Designing a minibinder against a PPOX class oxidoreductase

Let's begin with a tryptophan. It sits in a loop of our target, a PPOX class F420-dependent oxidoreductase from Chloroflexota, and offers a broad aromatic face to a 78-residue helical minibinder.

Here is the target: MAKQSLVERIPESHRYLLADETQAFAWVAAVMPGGGPQLTAVWFNTDGEHILFGTSTGAAKYRYFKANDRVAVSIPDPRDPYKYIQLRGRVELTEEGAVEHTHALSRKYTGQDFNIAPGSVRVMYKVKPQRITLWPPGS

And here is the starting binder: SEEERRNRVFLAFAEVQLEAMKETAEEFRADPEKRRQLRAYVREAREAIEKVRTGTGDSKEARARYAQALEASVAVSQ

Predicted starting complex, target first:
Amino acid sequence: MAKQSLVERIPESHRYLLADETQAFAWVAAVMPGGGPQLTAVWFNTDGEHILFGTSTGAAKYRYFKANDRVAVSIPDPRDPYKYIQLRGRVELTEEGAVEHTHALSRKYTGQDFNIAPGSVRVMYKVKPQRITLWPPGS
Amino acid sequence: SEEERRNRVFLAFAEVQLEAMKETAEEFRADPEKRRQLRAYVREAREAIEKVRTGTGDSKEARARYAQALEASVAVSQ
Repeated sequence: MAKQSLVERIPESHRYLLADETQAFAWVAAVMPGGGPQLTAVWFNTDGEHILFGTSTGAAKYRYFKANDRVAVSIPDPRDPYKYIQLRGRVELTEEGAVEHTHALSRKYTGQDFNIAPGSVRVMYKVKPQRITLWPPGS
Repeated sequence: SEEERRNRVFLAFAEVQLEAMKETAEEFRADPEKRRQLRAYVREAREAIEKVRTGTGDSKEARARYAQALEASVAVSQ
């Protein structure tokens, strides 16, 4: 049986949270050394299969995800904290396409390309969801 | 009222999220001016939230300050 894409797994009631126009933020939980969680809010988008976000390789999140690929993501409605998509899964890191992706995220949220610091290396994080939870339950 | 309940929940969750944003600022070393600005926005949001809690502030102002801090936090996380 072919797997459903991320978008197919999310009901119409919540799909707008992934739309560029909504400009929701993703709250991303990473596992730190010692097992504790780090929580940060990030720009995100989707390719239909993954939740995508990015940092430079200098970010703490880069080191954490290299050591432990378990990830949780919550995408709440900017106006209603009781309405959200939550997912757990694994993250894959790649430099391939990361510069173009960084600019795409910046255009979504600011309307302009990102000012990538000289000498920095961009990384794209591809979250493959294993569990998806919705509130309120989708219809 | 449902709006009053939603505001109480917002204020409680905003405090947890603002603490995470403060931690983001402390970890961000690449641009000291953006770090100082994020610290200031977090402080201002917390002050506005406290005023709402004590009955001396406006919840719309607190939400605006929270949104300002959040946008700055997300920008430095890129």

That tryptophan is the target's Trp43, and the end of the binder's third helix rests against it. The binder's first helix runs past the target's Trp27, Pro81 and Tyr82. Every structure you will hear about is computed, and every effect on binding is a model's judgement of the interface, with nothing measured. Each step makes substitutions in the binder and compares the result with the current lead, the best design so far.

1. We start with Q78D. The binder's last residue, Gln78, lies against the target's Trp43 and Phe114, and its backbone hydrogen-bonds to Arg122. Our calculations indicate that Q78D strongly disfavors complex formation. The model can no longer place the binder reliably. A short, charged side chain is probably hard to accommodate beside these aromatic rings, even with an arginine nearby.

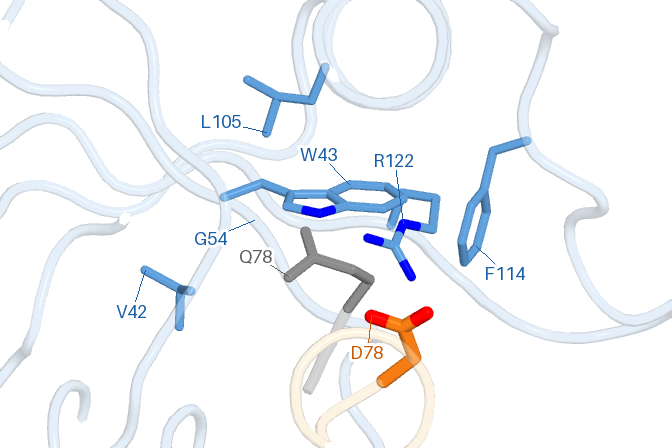
Q78D, laid onto the earlier design's pose, near target Trp43, Phe114 and Arg122, with the old side chain gray, the new one orange and target residues blue. Dashes in these pictures mark polar contacts in a single prediction; the text goes by what most predictions agree on, which may be fewer bonds.

2. Next comes V74Q. In the binder's third helix, Val74 nestles among the target's Phe25, Ala41, Val42 and Trp43. The predicted complex is far looser than with the current lead, and no dependable pose emerges. This is a nonpolar patch, so we can infer that a longer side chain ending in an amide fits poorly and lacks hydrogen-bond partners.

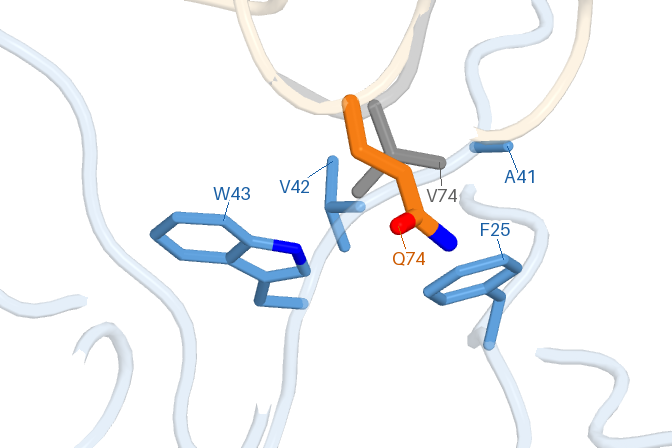
V74Q, laid onto the earlier design's pose, with target Phe25, Ala41, Val42 and Trp43.

3. E71K reverses a charge on the same helix, where the binder's Glu71 just grazes the target's Phe25. According to the prediction, the binder is no better or worse at holding the target. Lys71 makes no lasting contact, which suggests that the sign of the charge alone matters little here. The starting design remains our lead.

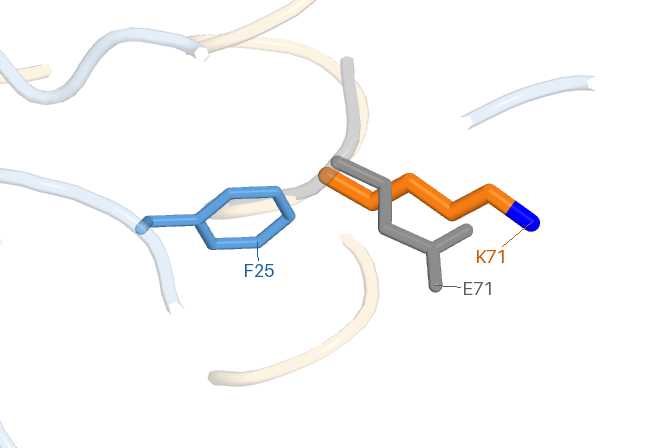
E71K beside target Phe25.

4. With Q78K we return to the binder's terminal glutamine, which leans on the target's Trp43 and Phe114. This variant is predicted to be a much weaker binder than the current lead. Its placement is again uncertain. Both charges have now fared badly, so the site may prefer a neutral group, and a lysine could also be repelled by the target's Arg122.

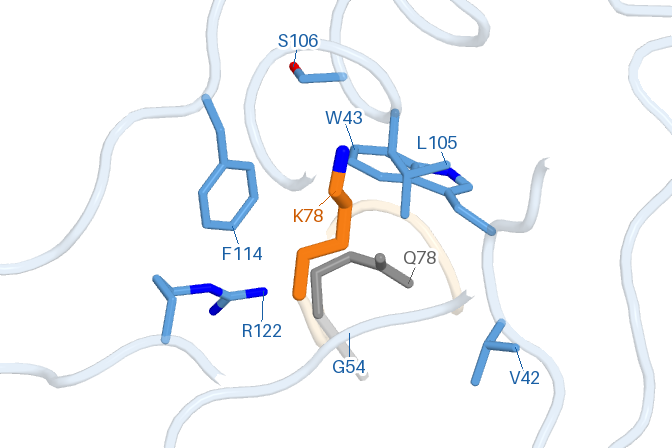
Q78K, laid onto the earlier design's pose, near target Trp43, Phe114 and Arg122.

5. V74Y puts an aromatic ring in place of the binder's valine that sits between the target's Phe25 and Trp43. Modelled binding deteriorates sharply, and the binder finds no convincing position. Tyrosine and glutamine are both longer than valine and both have polar tips, so the likely lesson is that this hollow suits something compact and nonpolar.

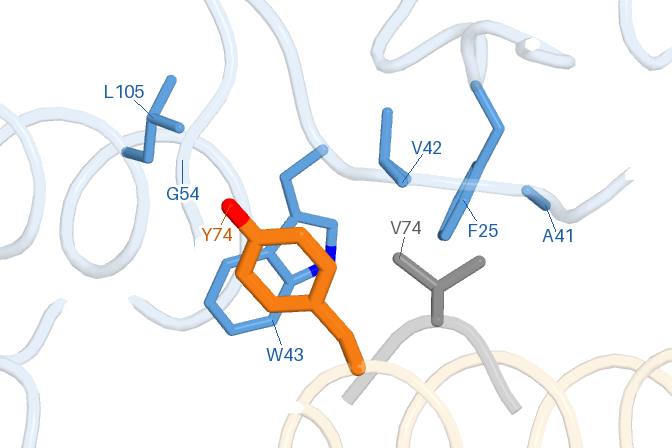
V74Y with target Phe25, Ala41, Val42 and Trp43.

6. Now a pair, A30G/K51Q. The binder's Ala30 is in the loop after the first helix, Lys51 is in the second helix, and neither keeps contact with the target. In predicted binding, the pair outperforms the current lead, and we carry both forward. The new residues don't touch the target either, so contacts don't explain the gain. Glycine may let the loop turn more easily, but we can't credit either substitution alone.

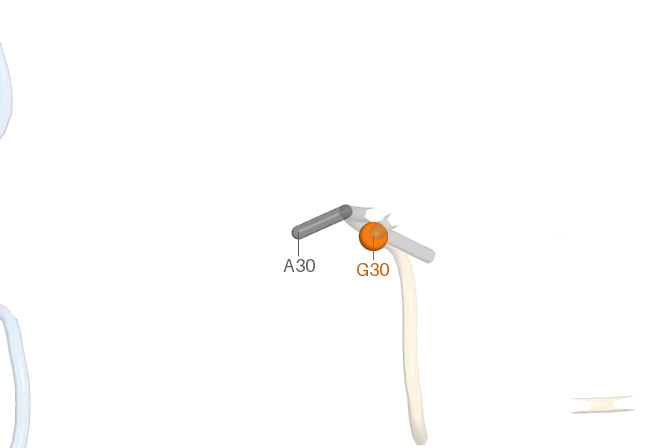
A30G, with no target residue close enough to draw.

7. E71R revisits the binder's glutamate that brushes the target's Phe25. Our calculations indicate that it favors complex formation, and it joins the lead. Arg71 lies against Phe25 and hydrogen-bonds to the target's Gln23. Its flat guanidinium group, rich in hydrogen-bond donors, plausibly offers what lysine could not. Elsewhere, the binder's Val9, Phe13 and Ala75 gain contacts with the target's Pro81, Tyr82 and Trp43, respectively. Meanwhile the binder's Arg6 loses a salt bridge to the target's Asp80, and its Ala20 and Met21 leave the target's Leu39 and Trp27.

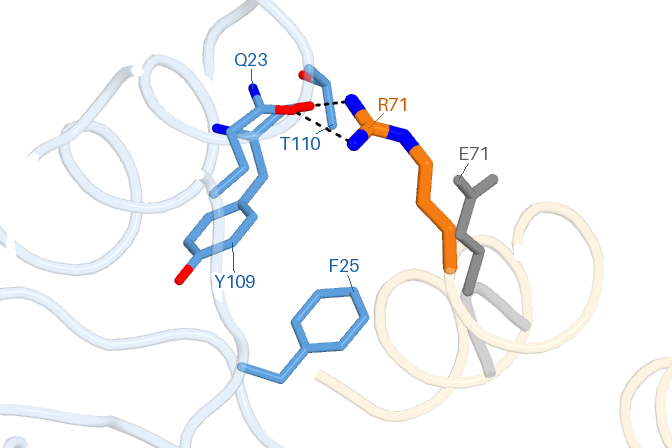
E71R with target Gln23, Phe25, Tyr109 and Thr110.

8. D31E adds one methylene to the binder's Asp31, a loop residue with no regular target contact. The complex is likely tighter than with the current lead, by our prediction, so Glu31 stays. It doesn't touch the target itself. However, the binder's Glu27 gains a salt bridge and a hydrogen bond to the backbone of the target's Lys61, and the binder's Ala20 regains the target's Leu39. The effect seems indirect, perhaps through how the loop positions the first helix.

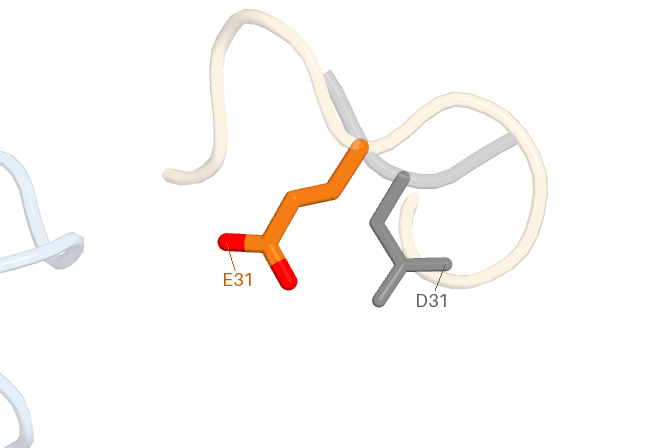
D31E, with no target residue near enough to show.

9. F13Y/F28L changes two of the binder's phenylalanines. Phe13, in the first helix, rests on the target's Pro81 and Tyr82, while Phe28, in the loop, covers the target's Gly58 and Ala59. According to the prediction, the binder becomes much worse at holding the target. Tyr13 keeps Pro81 but loses Tyr82, and Leu28 makes no sustained contact. Both ends of this stretch lose packing, and this step alone can't divide the blame.

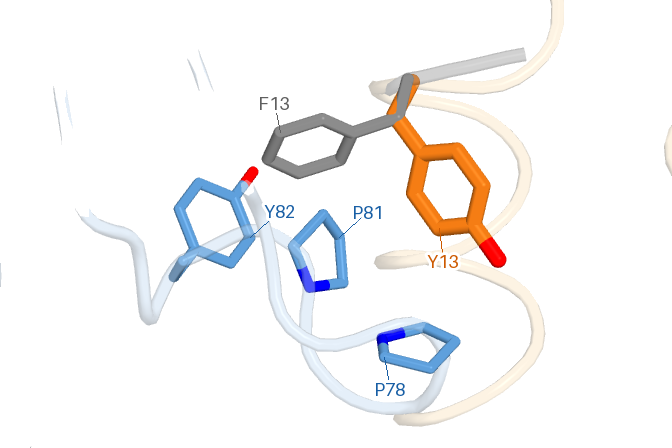
F13Y with target Pro78, Pro81 and Tyr82.

10. In A75V/Q78R, both of the binder's original residues touch the target's Trp43, and Gln78 also reaches Phe114 and Arg122. As a variant of the current lead, this is predicted to be a far weaker binder. The model settles on no trustworthy pose. That fits the earlier trouble with charge at position 78, although the bulkier valine may contribute.

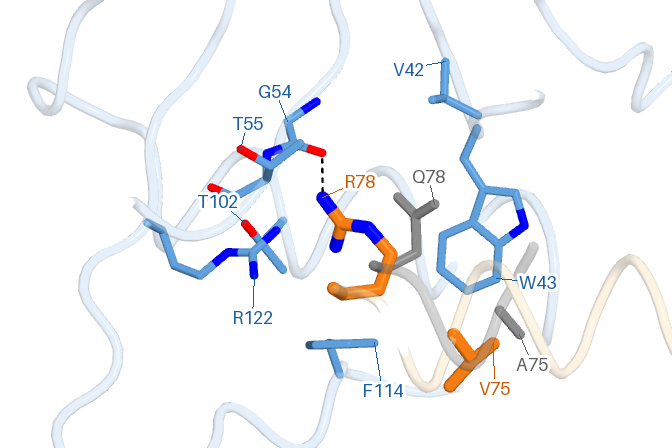
Q78R and A75V near target Trp43, Phe114 and Arg122.

11. F28V changes just the binder's ring that lies over the target's Gly58 and Ala59. Predicted binding deteriorates. Val28 has no stable contact, the binder's Glu27 loses its salt bridge and hydrogen bond to the target's Lys61, and the binder's Ala20 leaves the target's Leu39. Glycine and alanine leave backbone exposed, and a broad ring probably covers such a surface where valine falls short.

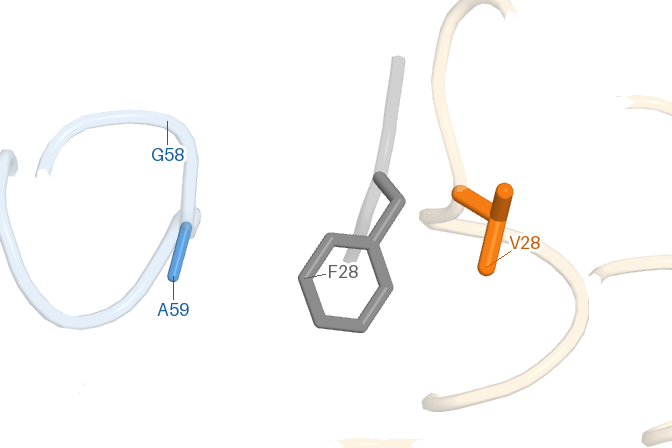
F28V beside target Gly58 and Ala59.

12. F28L, now by itself, replaces that same binder ring over the target's Gly58 and Ala59. It underperforms the current lead in the calculation. Leucine also fails to keep contact, so being hydrophobic is apparently not enough without phenylalanine's reach or flatness. The loss is smaller than in step 9, which implies that F13Y added a cost of its own there.

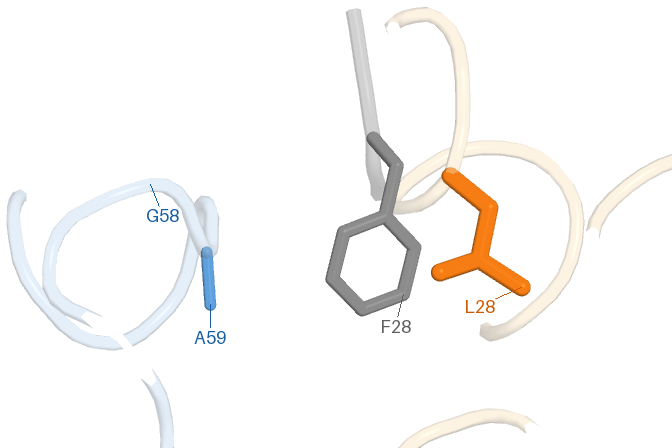
F28L beside target Gly58 and Ala59.

13. Consider L70Y/Q78S. The binder's Leu70, in the third helix, contacts the target's Phe25 and Trp27, and Gln78 spans the target's Trp43 and Phe114. Our calculations indicate that the pair heavily disfavors complex formation. Tyr70 touches Phe25 and Ala41 and hydrogen-bonds to Trp27. Ser78 keeps Trp43 and Arg122 and bonds to the Trp43 backbone, but loses Phe114. The binder's Val16 gains the target's Trp27, while its Val9 and Phe13 leave the target's Tyr82 and its Ala20 leaves Leu39. The new hydrogen bonds apparently can't repay the lost packing, whichever substitution is responsible.

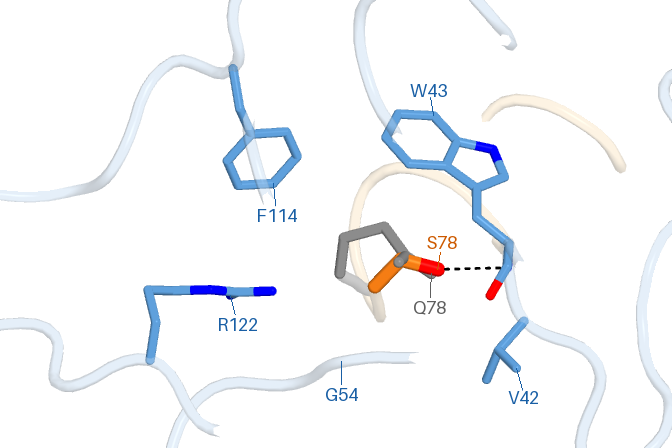
Q78S with target Trp43, Phe114 and Arg122.

14. A12L enlarges the binder's Ala12, a first-helix residue that only skims the target's Tyr82. The modelled complex is likely no different in strength from that of the current lead, which we keep. Leu12 still only skims Tyr82. This position seems to lie at the rim, where extra hydrophobic bulk finds little to bury against.

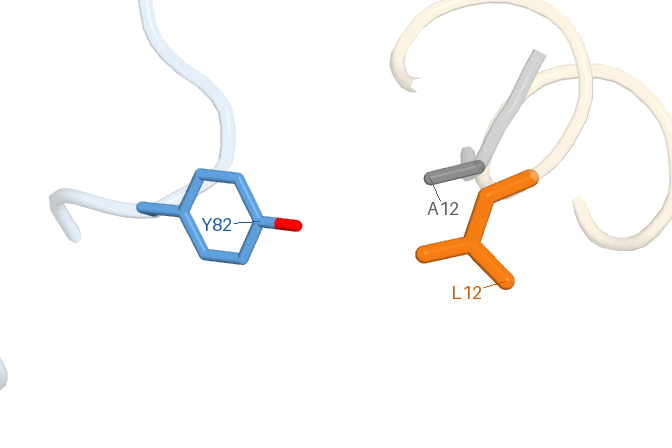
A12L beside target Tyr82.

15. R29W replaces the binder's Arg29, a loop residue whose positive charge sits close to the target's Arg63. According to the prediction, the binder holds the target about as well as before, and the lead is unchanged. The like-charge pairing is gone, but Trp29 makes no persistent contact. Perhaps the repulsion is mild, as it often is between arginines in water.

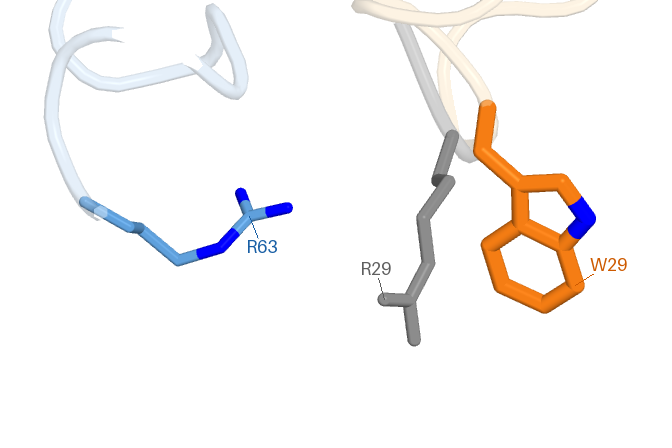
R29W near target Arg63.

16. Now E27M/A75V. At the end of the binder's first helix, Glu27 rests on the target's Ala60 and Lys61, hydrogen-bonds to their backbone and forms a salt bridge with Lys61. The binder's Ala75 touches the target's Trp43. This variant is expected to be a much weaker binder. Val75 retains Trp43, but Met27 merely brushes the target's Gln38, Thr40 and Ala60, and the binder's Ala20 loses the target's Leu39. The missing carboxylate is the likelier cause, though it isn't isolated here.

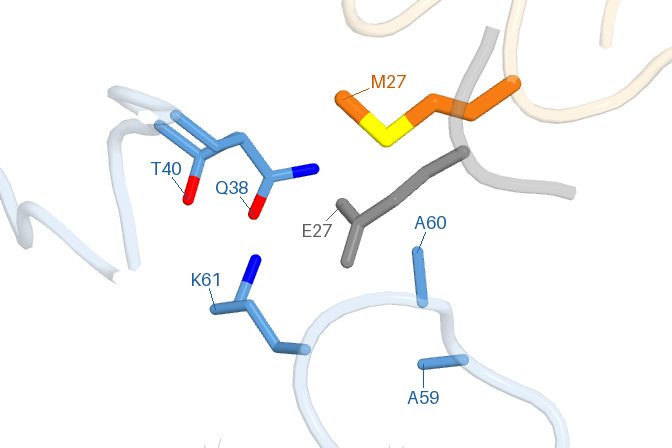
E27M with target Gln38, Thr40, Ala60 and Lys61.

17. A12M/E27V changes the binder's alanine at the edge of the target's Tyr82, along with the glutamate tied to the target's Ala60 and Lys61. Computed binding falls steeply. Met12 hardly reaches Tyr82, Val27 holds no contact, and the binder's Ala20 again leaves the target's Leu39. Since leucine was tolerated at position 12, suspicion falls on position 27. A nonpolar side chain can neither pair with lysine nor accept a backbone hydrogen bond.

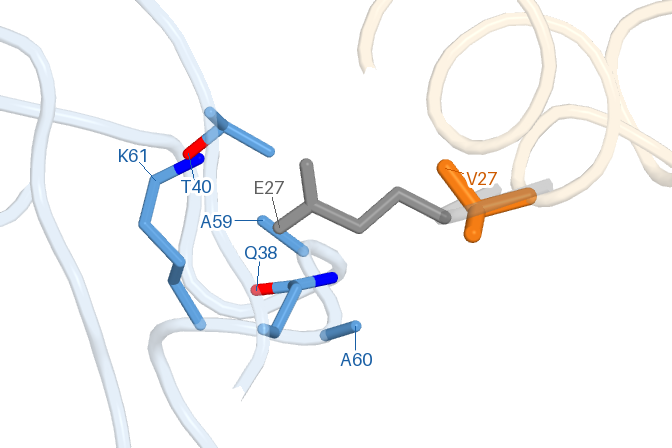
E27V with target Gln38, Thr40, Ala60 and Lys61.

18. L70F/Q78F puts rings in place of the binder's Leu70, on the target's Phe25 and Trp27, and its Gln78, on the target's Trp43 and Phe114. In predicted binding, the pair falls below the current lead. Both positions keep their partners and add more: Phe70 reaches the target's Ala41, and Phe78 its Thr102 and Leu105. Yet the binder's Val9 leaves the target's Pro81 and Tyr82, and its Ala20 leaves Leu39. Extra bulk along the third helix may lever the first helix away.

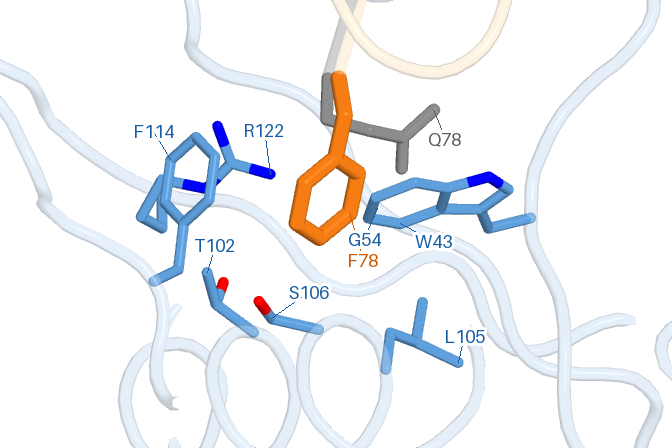
Q78F with target Trp43, Thr102, Leu105, Phe114 and Arg122.

19. F13N swaps the binder's ring on the target's Pro81 and Tyr82 for a small amide. Our calculations indicate that it disfavors complex formation. Asn13 only grazes Pro81, the binder's Ala20 loses the target's Leu39, and the binder's Glu27 loses its salt bridge and hydrogen bond to the target's Lys61. Together with the tyrosine result, this suggests that the site wants a large, wholly nonpolar ring.

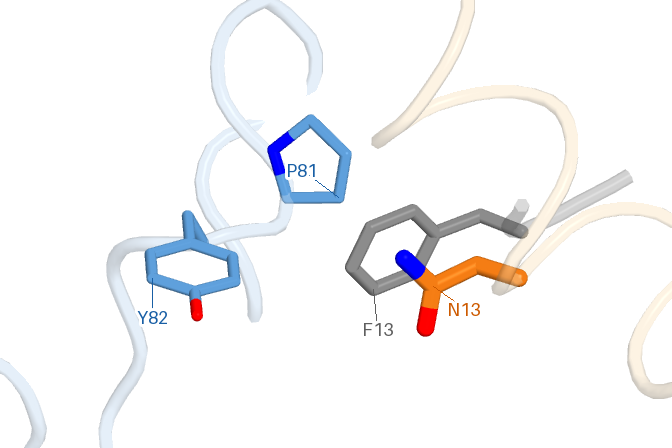
F13N beside target Pro81 and Tyr82.

The best design overall is therefore the lead from step 8, carrying A30G/D31E/K51Q/E71R. It is predicted to bind far better than the starting design, and its interface is modelled with confidence.

Here is its sequence: SEEERRNRVFLAFAEVQLEAMKETAEEFRGEPEKRRQLRAYVREAREAIEQVRTGTGDSKEARARYAQALRASVAVSQ

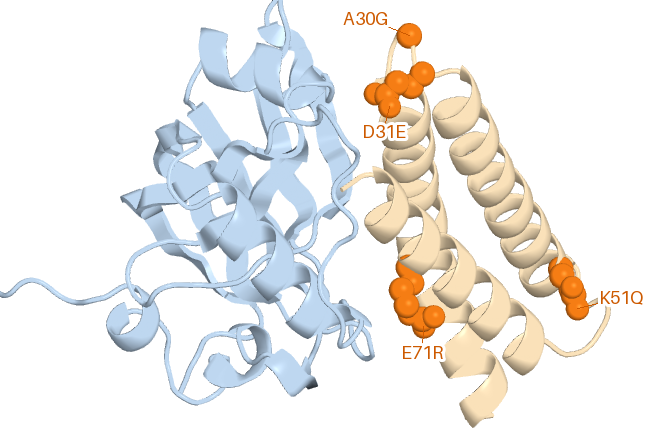
The whole final complex, with the target pale blue, the binder pale orange and the side chains that differ from the start as orange spheres.

So what does this target want? On the binder's third helix and tail, the predictions favor a compact, nonpolar valine at 74 between the target's Phe25 and Trp43, a neutral glutamine at 78 against Trp43 and Phe114, and an arginine at 71 on Phe25. Leucine at 70 and alanine at 75 are the best seen, though their replacements came only in pairs.

On the binder's first helix and loop, the predictions favor phenylalanine at 13 for the target's Pro81 and Tyr82, glutamate at 27 for Ala60 and Lys61, and phenylalanine at 28 for Gly58 and Ala59. Away from direct contact they favor Glu31, and Gly30 together with Gln51, while positions 12 and 29 look tolerant.

They argue against charge at 78, longer polar side chains at 74, nonpolar ones at 27, and giving up either phenylalanine. They also caution against adding bulk on one helix at the expense of contacts on the other.